# Design review of a minibinder against HypA

The starting design was a 70-residue minibinder modelled against hydrogenase maturation factor HypA from a Nitrospinota bacterium. All structures and changes in binding described here were computed, not measured.

Target sequence: MHELAVAQSMMAVVMENAAANNAKKITRIELVVGKLAGVVPDALRFCFETLKEETIAKDAALIIHEVAATAHCATCNLEREVGLYDYFCPTCEGPVFPKGGDELNVKDIEIE

Starting binder: QNFLKEVTIILKFKGGIQEIPEEYENMTEEEILKEAEKLAKKLNPKKIKSWNVIIKKGKKPKIFIKQKIQ

A model of the two together, with the target as the first chain:
Amino acid sequence: MHELAVAQSMMAVVMENAAANNAKKITRIELVVGKLAGVVPDALRFCFETLKEETIAKDAALIIHEVAATAHCATCNLEREVGLYDYFCPTCEGPVFPKGGDELNVKDIEIE
Amino acid sequence: QNFLKEVTIILKFKGGIQEIPEEYENMTEEEILKEAEKLAKKLNPKKIKSWNVIIKKGKKPKIFIKQKIQ
């Protein structure tokens, strides 16, 4: 499952940084997921919650921030929020190029 | 809002780690992260693979992670 692999990679980053800072407990984990990243947030949450059960993060609050993509129209010099298949400017019908929305990051953690 | 925030900026590059202690007064976490990013880029933009910012908030550290997921 793609979300499981992503969750495993994110957990590795969390645990590496917690260990590097001598954490005894992880109390909060904040993730960023772009809407164009090809990851379903609810599936990622499920995978991540399962992976953290046997770790010092078992009771951590998990916050997933979804980030919208924007599309830039060079002709109109216009930015707008877009979905996965929005490829045309609503004003001039020219092609637009998605910017952002592909984020897959651990934003921060809080430790004890 | 904290009056004084003690921050450690950790720059990770191919050859090692550099830790830079800083103190910021009357700044938000967002403003501190922007300043840390400017400093990281100024020091060695081509060598830095990732960087972290540790902001102490009383006794409960918050670690901001600037590292790509594979």

The binder's fourth strand lay along a target strand, with Pro61, Ile63 and Ile65 making backbone hydrogen bonds to target Ile111, Ile109 and Lys107. Binder Ile63 and Ile65 also reached the neighboring target helix, where binder Asn52 hydrogen-bonded to Asn17. Binder Lys62 and Phe64 rested against target Asp108, and binder Ile69 met target Ser9, Met10, Val13 and Leu104. Each round edited the best design so far, and edits carried forward only where stated.

Round 1. With Leu11 to Phe, Lys60 to Arg and Ile63 to Val, the design was predicted to bind far better. Lys60 had only grazed the target, whereas Arg60 lay against target Glu110 and Glu112 and formed a salt bridge with the latter, plausibly helped by its longer reach. Val63 kept its backbone bond to target Ile109 but touched fewer residues, and position 11 made no steady contact either way. Binder Gln67 gained a hydrogen bond to target Glu16. No edit could be credited alone, and all three carried forward.

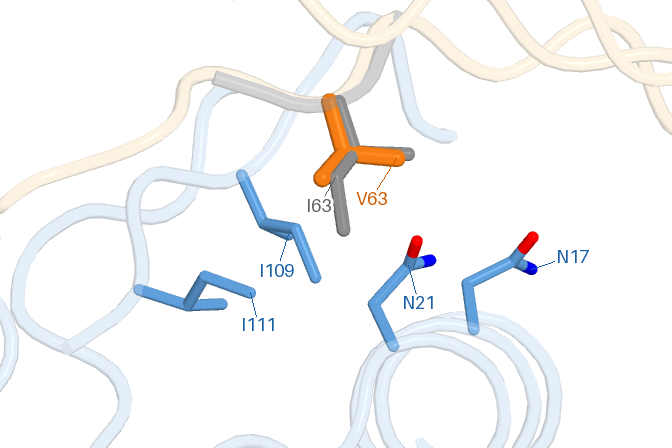
Ile63 to Val near target Asn21, Ile109 and Ile111, with the old side chain gray, the new one orange and target residues blue. Only one of the repeated predictions is pictured each time, with dashes for its possible hydrogen bonds; the text follows the consensus of the predictions, so the two can differ.

Round 2. Arg60 to Tyr, Pro61 to Ser and Ile65 to Met were computed to be highly unfavorable. Ser61 and Met65 preserved the backbone pairing, but uncharged Tyr60 gave up the salt bridge to target Glu112. Binder Gln67 also lost its hydrogen bonds to target Glu16 and Asn17. Either loss may have mattered.

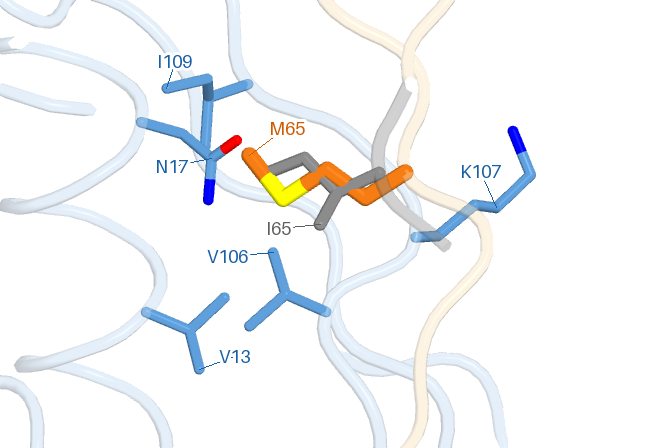
Ile65 to Met beside target Asn17, Val106 and Ile109.

Round 3. Asn52 to Ile and Gln67 to Lys were expected to reduce affinity sharply. The variant could not be placed reliably on the target. Both original amides had hydrogen-bonded to target Asn17, and isoleucine's side chain cannot do so, which suggested a need for polar partners along this helix.

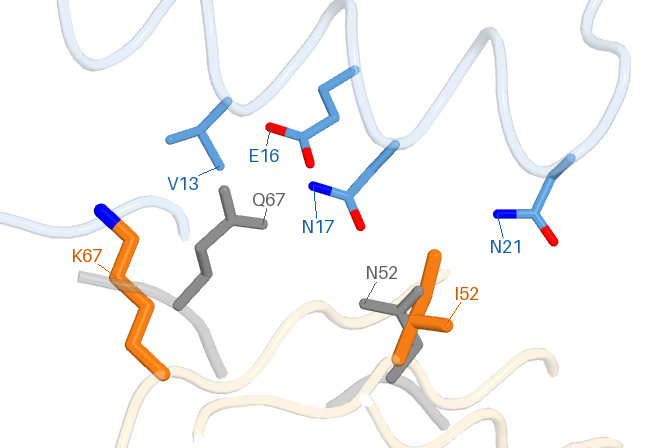
Asn52 to Ile and Gln67 to Lys near target Glu16 and Asn17, overlaid on the earlier pose.

Round 4. After Arg60 to Phe, Val63 to Ala and Phe64 to Tyr, the modelled interface deteriorated severely. No dependable binding position emerged. Phe60 could not pair with the charge of target Glu112, Ala63 offered target Ile109 less hydrophobic surface, and Tyr64 added a hydroxyl where the ring had met target Asp108.

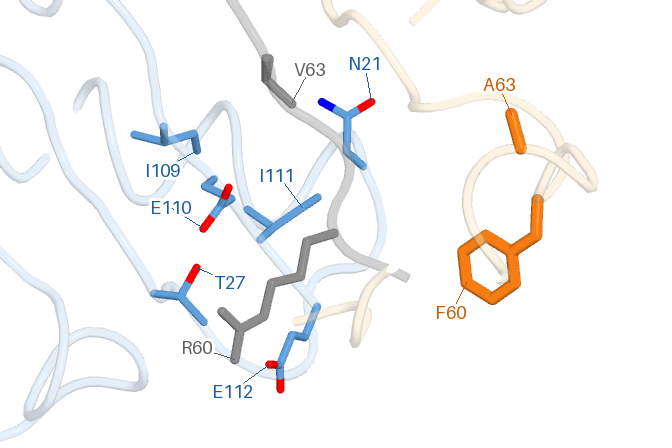
Arg60 to Phe and Val63 to Ala near target Ile109 and Glu112, overlaid on the earlier pose.

Round 5. Ile65 to Val with Gln67 to Met was far inferior by the score. The binder's placement became uncertain. Valine shortened a side chain that had touched target Asn17 and Ile109, while methionine removed the amide that had bonded to target Glu16 and Asn17.

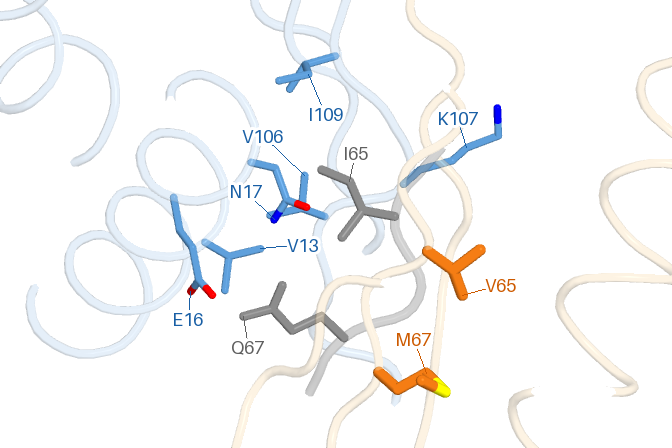
Ile65 to Val and Gln67 to Met near target Glu16, Asn17 and Ile109, overlaid on the earlier pose.

Round 6. The variant with Ile10 to Met and Ile69 to Met was predicted to bind much worse. It had no trustworthy pose. Binder Ile10, in the first strand, had only brushed target Asn21, while Ile69 had covered a largely hydrophobic target patch around Met10, Val13 and Leu104. Flexible methionines may have suited that patch or the binder's own fold less well.

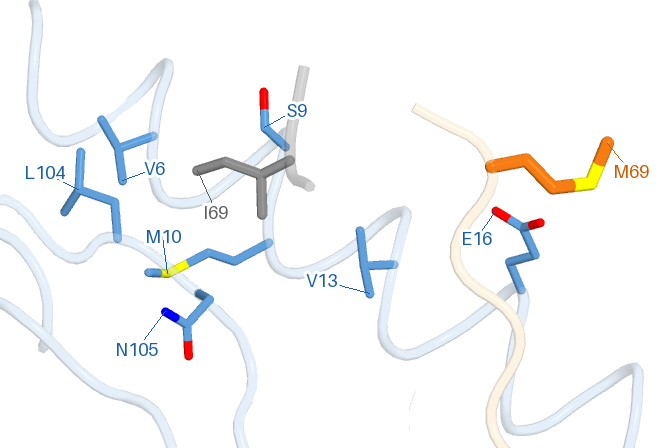
Ile69 to Met near target Met10, Val13 and Leu104, overlaid on the earlier pose.

Round 7. With Lys59 to Phe and Pro61 to Arg, the modelled interface improved. In the loop before the fourth strand, Phe59 settled against target Glu112, which lysine had scarcely reached. Arg61 retained the backbone bond to target Ile111 and added a hydrogen bond to the backbone of target Asn21. Carbonyls at the end of a helix generally suit a positive donor like this. Both edits carried forward.

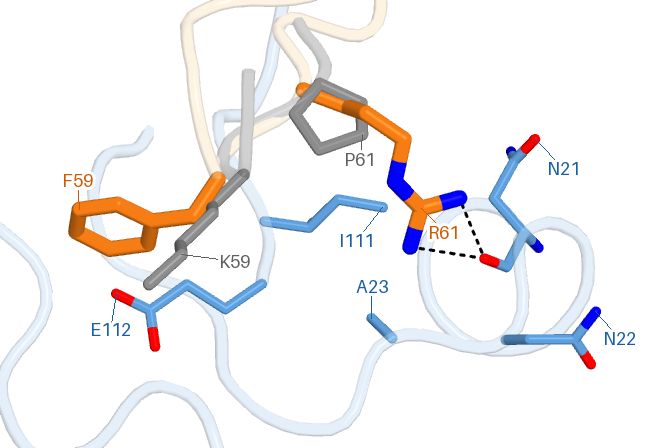
Pro61 to Arg and Lys59 to Phe near target Asn21, Ile111 and Glu112.

Round 8. Arg61 to Lys and Val63 to Ile left predicted binding about the same. Binder position 61 and Asn52 both lost hydrogen bonds to target Asn21, while the larger Ile63 regained contact with it. Either those bonds were dispensable or the extra packing offset their loss.

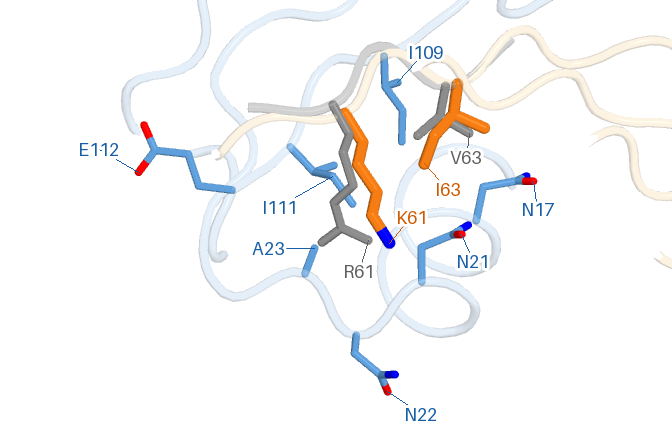
Val63 to Ile and Arg61 to Lys near target Asn21, Ile109 and Ile111.

Round 9. Phe59 to Ile, Lys62 to Glu and Phe64 to Tyr were computed to be strongly unfavorable. The complex could not be modelled with confidence. Lys62 had sat near the like charge of target Lys107, but it had also touched target Asp108, which could repel a glutamate. The rings that had met target Glu112 and Asp108 changed too, so the cause remained open.

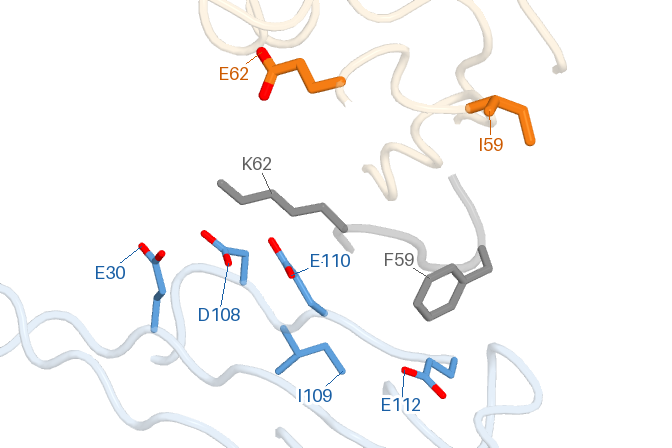
Phe59 to Ile and Lys62 to Glu near target Asp108, Glu110 and Glu112, overlaid on the earlier pose.

Round 10. Arg60 to Trp and Ile65 to His were expected to reduce affinity greatly. No reliable pose was found. Tryptophan removed the charge that had paired with target Glu112, and histidine brought a polar ring to the position facing target Val13 and Val106.

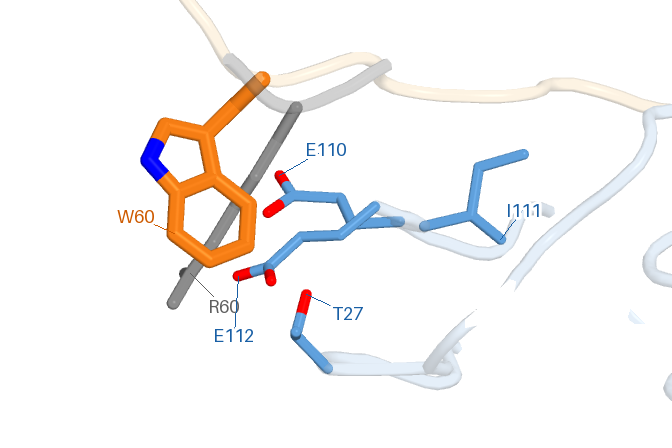
Arg60 to Trp near target Thr27, Glu110 and Glu112, overlaid on the earlier pose.

Round 11. The design carrying Arg61 to Val and Phe64 to His was far inferior by the score. His64 still touched target Asp108 and Val61 still paired with target Ile111, but the bond to the target's Asn21 backbone vanished. Binder Phe59 and Arg60 also lost contact with target Glu112 and Thr27, respectively, suggesting that this end of the strand had loosened.

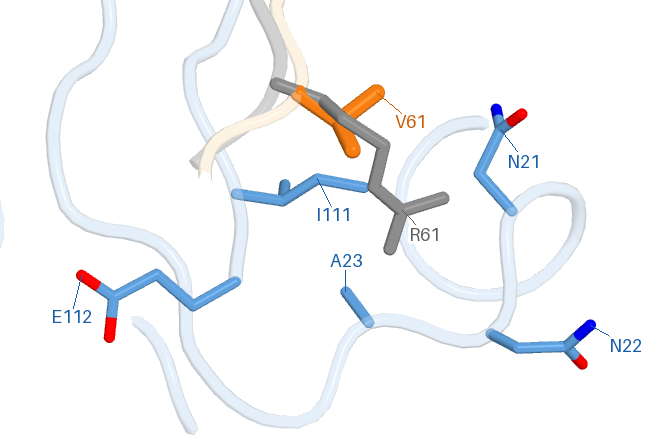
Arg61 to Val near target Asn21, Ala23 and Ile111.

Round 12. With Arg61 to Leu and Ile65 to Phe, the binder was predicted to bind worse. Phe65 kept isoleucine's contacts and extended to target Asp108 and Ile109. Leu61, however, offered neither a charge nor a side-chain donor to target Asn21, and binder Val63 lost touch with target Ile111.

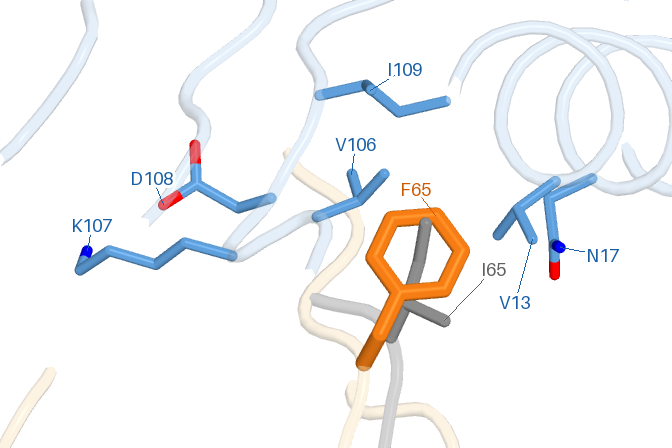
Ile65 to Phe among target Val13, Asn17, Val106 and Ile109.

Round 13. Ile54 to His and Ile65 to Trp made the modelled interface deteriorate drastically. The pose became unreliable. Tryptophan may have been too large for the space between target Val13, Asn17 and Val106. Ile54 had hardly touched target Asn21, but a polar replacement could have disturbed the binder's third strand.

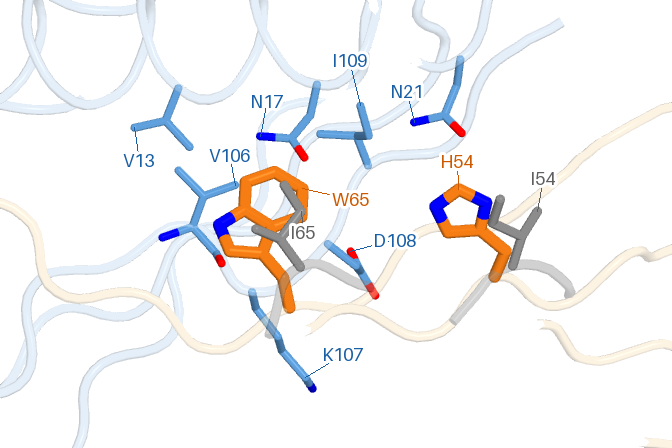
Ile65 to Trp and Ile54 to His near target Val13, Asn21 and Val106, overlaid on the earlier pose.

Round 14. Lys12 to Ala and Asn52 to Asp were computed to be very unfavorable. The binder no longer had a well-defined placement. Both original residues had hydrogen-bonded to target Asn17, and Asn52 to Asn21 as well. Neither new side chain could normally donate a hydrogen bond, a likely cost at this site.

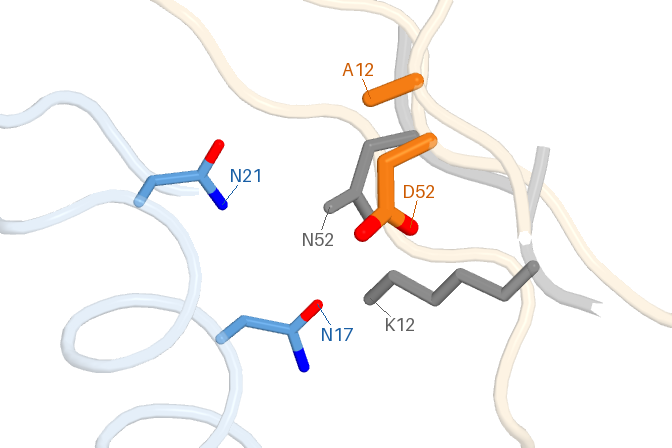
Asn52 to Asp and Lys12 to Ala near target Asn17 and Asn21, overlaid on the earlier pose.

Round 15. Ile10 to His, Val63 to Tyr and Phe64 to Asp were expected to reduce affinity by a wide margin. The predicted arrangement was not dependable. Tyr63 may have crowded target Ile109 and Ile111, Asp64 risked repulsion from target Asp108, and His10 made a hydrophobic binder position polar.

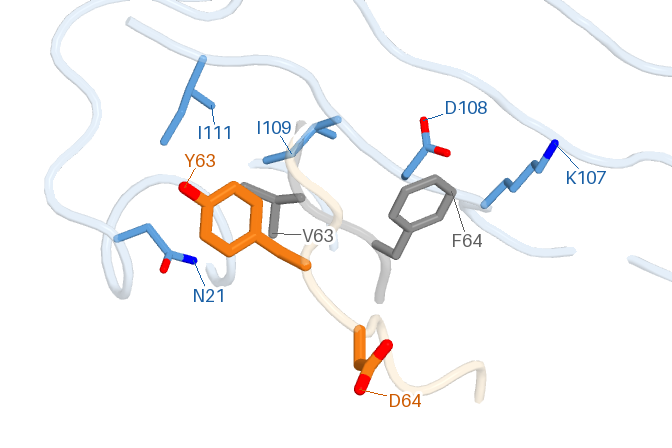
Val63 to Tyr and Phe64 to Asp near target Asp108, Ile109 and Ile111, overlaid on the earlier pose.

Round 16. Ile10 to Val, Phe59 to Leu and Arg61 to Thr gave a design that was inferior by the score. Val10 made no steady contact, Leu59 only skimmed target Glu112, and Thr61 lost the bond to the target's Asn21 backbone. Binder Arg60 also lost packing against target Thr27 and Glu112, so the smaller side chains seemed to hold this end less closely.

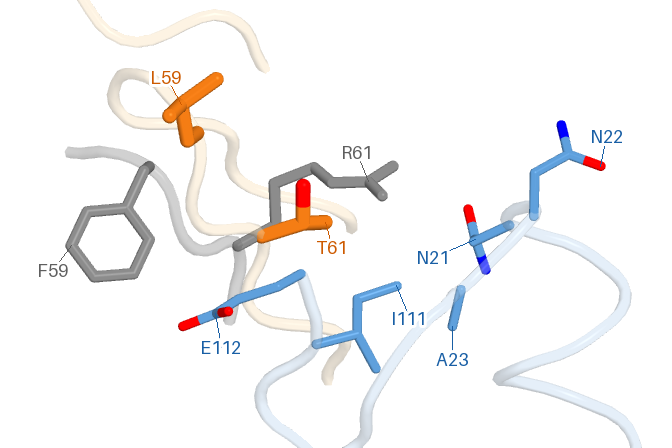
Arg61 to Thr and Phe59 to Leu near target Asn21, Ile111 and Glu112.

Round 17. With Phe59 to Val, Arg61 to Gln and Phe64 to Asn, the design was predicted to bind far worse. It could not be positioned with any certainty. The edits removed the rings that had met target Glu112 and Asp108, along with the positive charge near target Asn21, and their effects could not be separated.

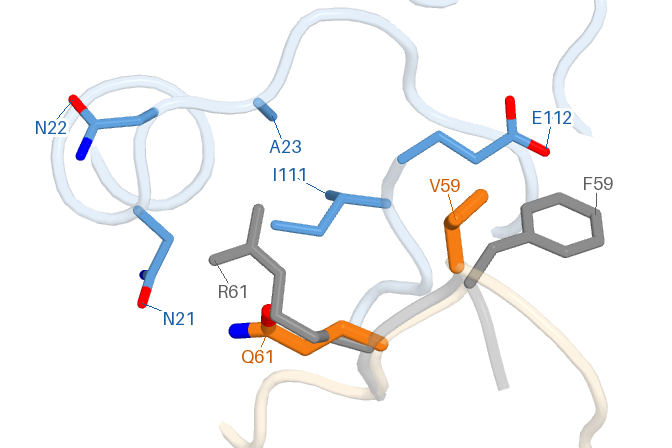
Arg61 to Gln and Phe59 to Val near target Asn21, Ile111 and Glu112, overlaid on the earlier pose.

Round 18. Arg61 to Lys with Ile65 to Phe was computed to be roughly neutral. Phe65 again spread to target Asp108 and Ile109, and Lys61 lacked the bond to target Asn21. This variant differed from that of round 12 only in having lysine instead of leucine at 61. Its better showing suggested that a long, positive side chain mattered more than that particular bond.

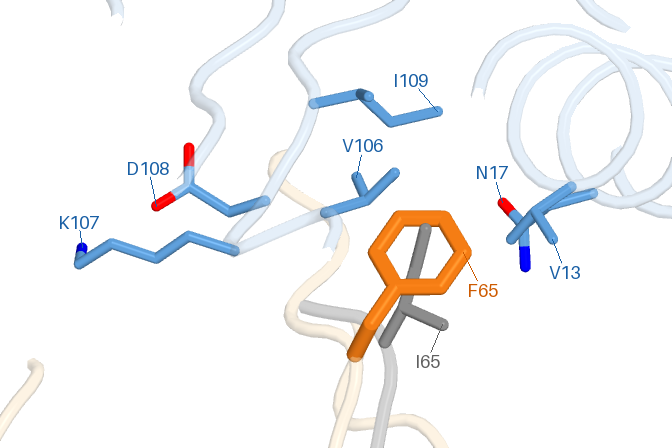
Ile65 to Phe near target Val13, Val106, Asp108 and Ile109.

Round 19. Leu39 to Arg and Pro45 to His were expected to enhance affinity. Neither position, one in the binder's helix and one in a loop, touched the target steadily before or after, so their contacts did not explain the gain. Both edits carried forward.

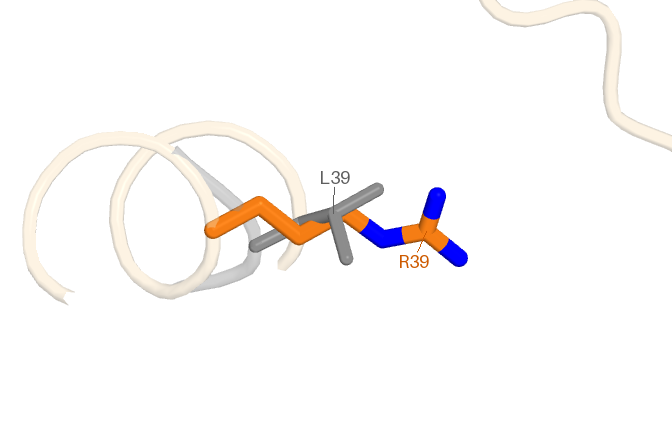
Leu39 to Arg, with no target residue close enough to be drawn.

The design from round 19 was the best overall, with a confidently modelled interface, and was predicted to bind far better than the start. It carried Phe11, Arg39, His45, Phe59, Arg60, Arg61 and Val63, and its Arg60 formed salt bridges with both target Glu110 and Glu112.

Final binder: QNFLKEVTIIFKFKGGIQEIPEEYENMTEEEILKEAEKRAKKLNHKKIKSWNVIIKKGFRRKVFIKQKIQ

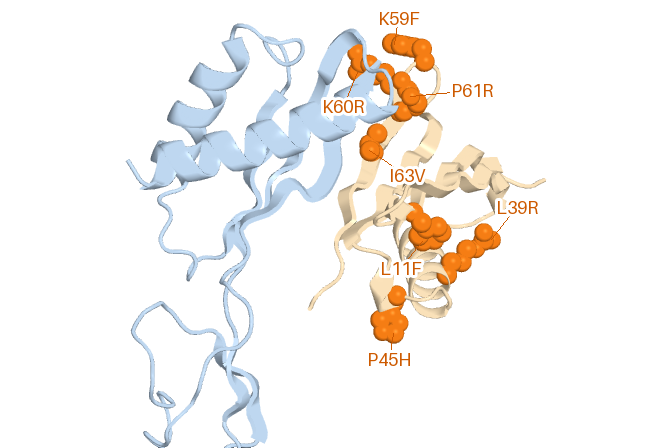
The final complex, with the target pale blue, the binder pale orange and side chains that differ from the start as orange spheres.

The predictions favored a binder strand paired through positions 61, 63 and 65 with the backbone of target Ile111, Ile109 and Lys107. Around it, they favored phenylalanine at 59 and arginine at 60 against the target's acidic end, and arginine or lysine at 61 near target Asn21. Valine or isoleucine suited position 63, and isoleucine or phenylalanine suited 65. Binder Lys62 and Phe64 were best retained against target Asp108, as were Lys12 and Asn52 as hydrogen-bond partners for target Asn17.

The predictions disfavored aromatic residues at 60, uncharged replacements for Arg61, acidic residues at 52, 62 or 64, alanine or tyrosine at 63, and valine, methionine, histidine or tryptophan at 65. Variants replacing Gln67 or Ile69 also fared poorly, although neither residue was among the final contacts. Because edits always came in groups, these preferences were inferences, and the best isolated was that for lysine over leucine at 61.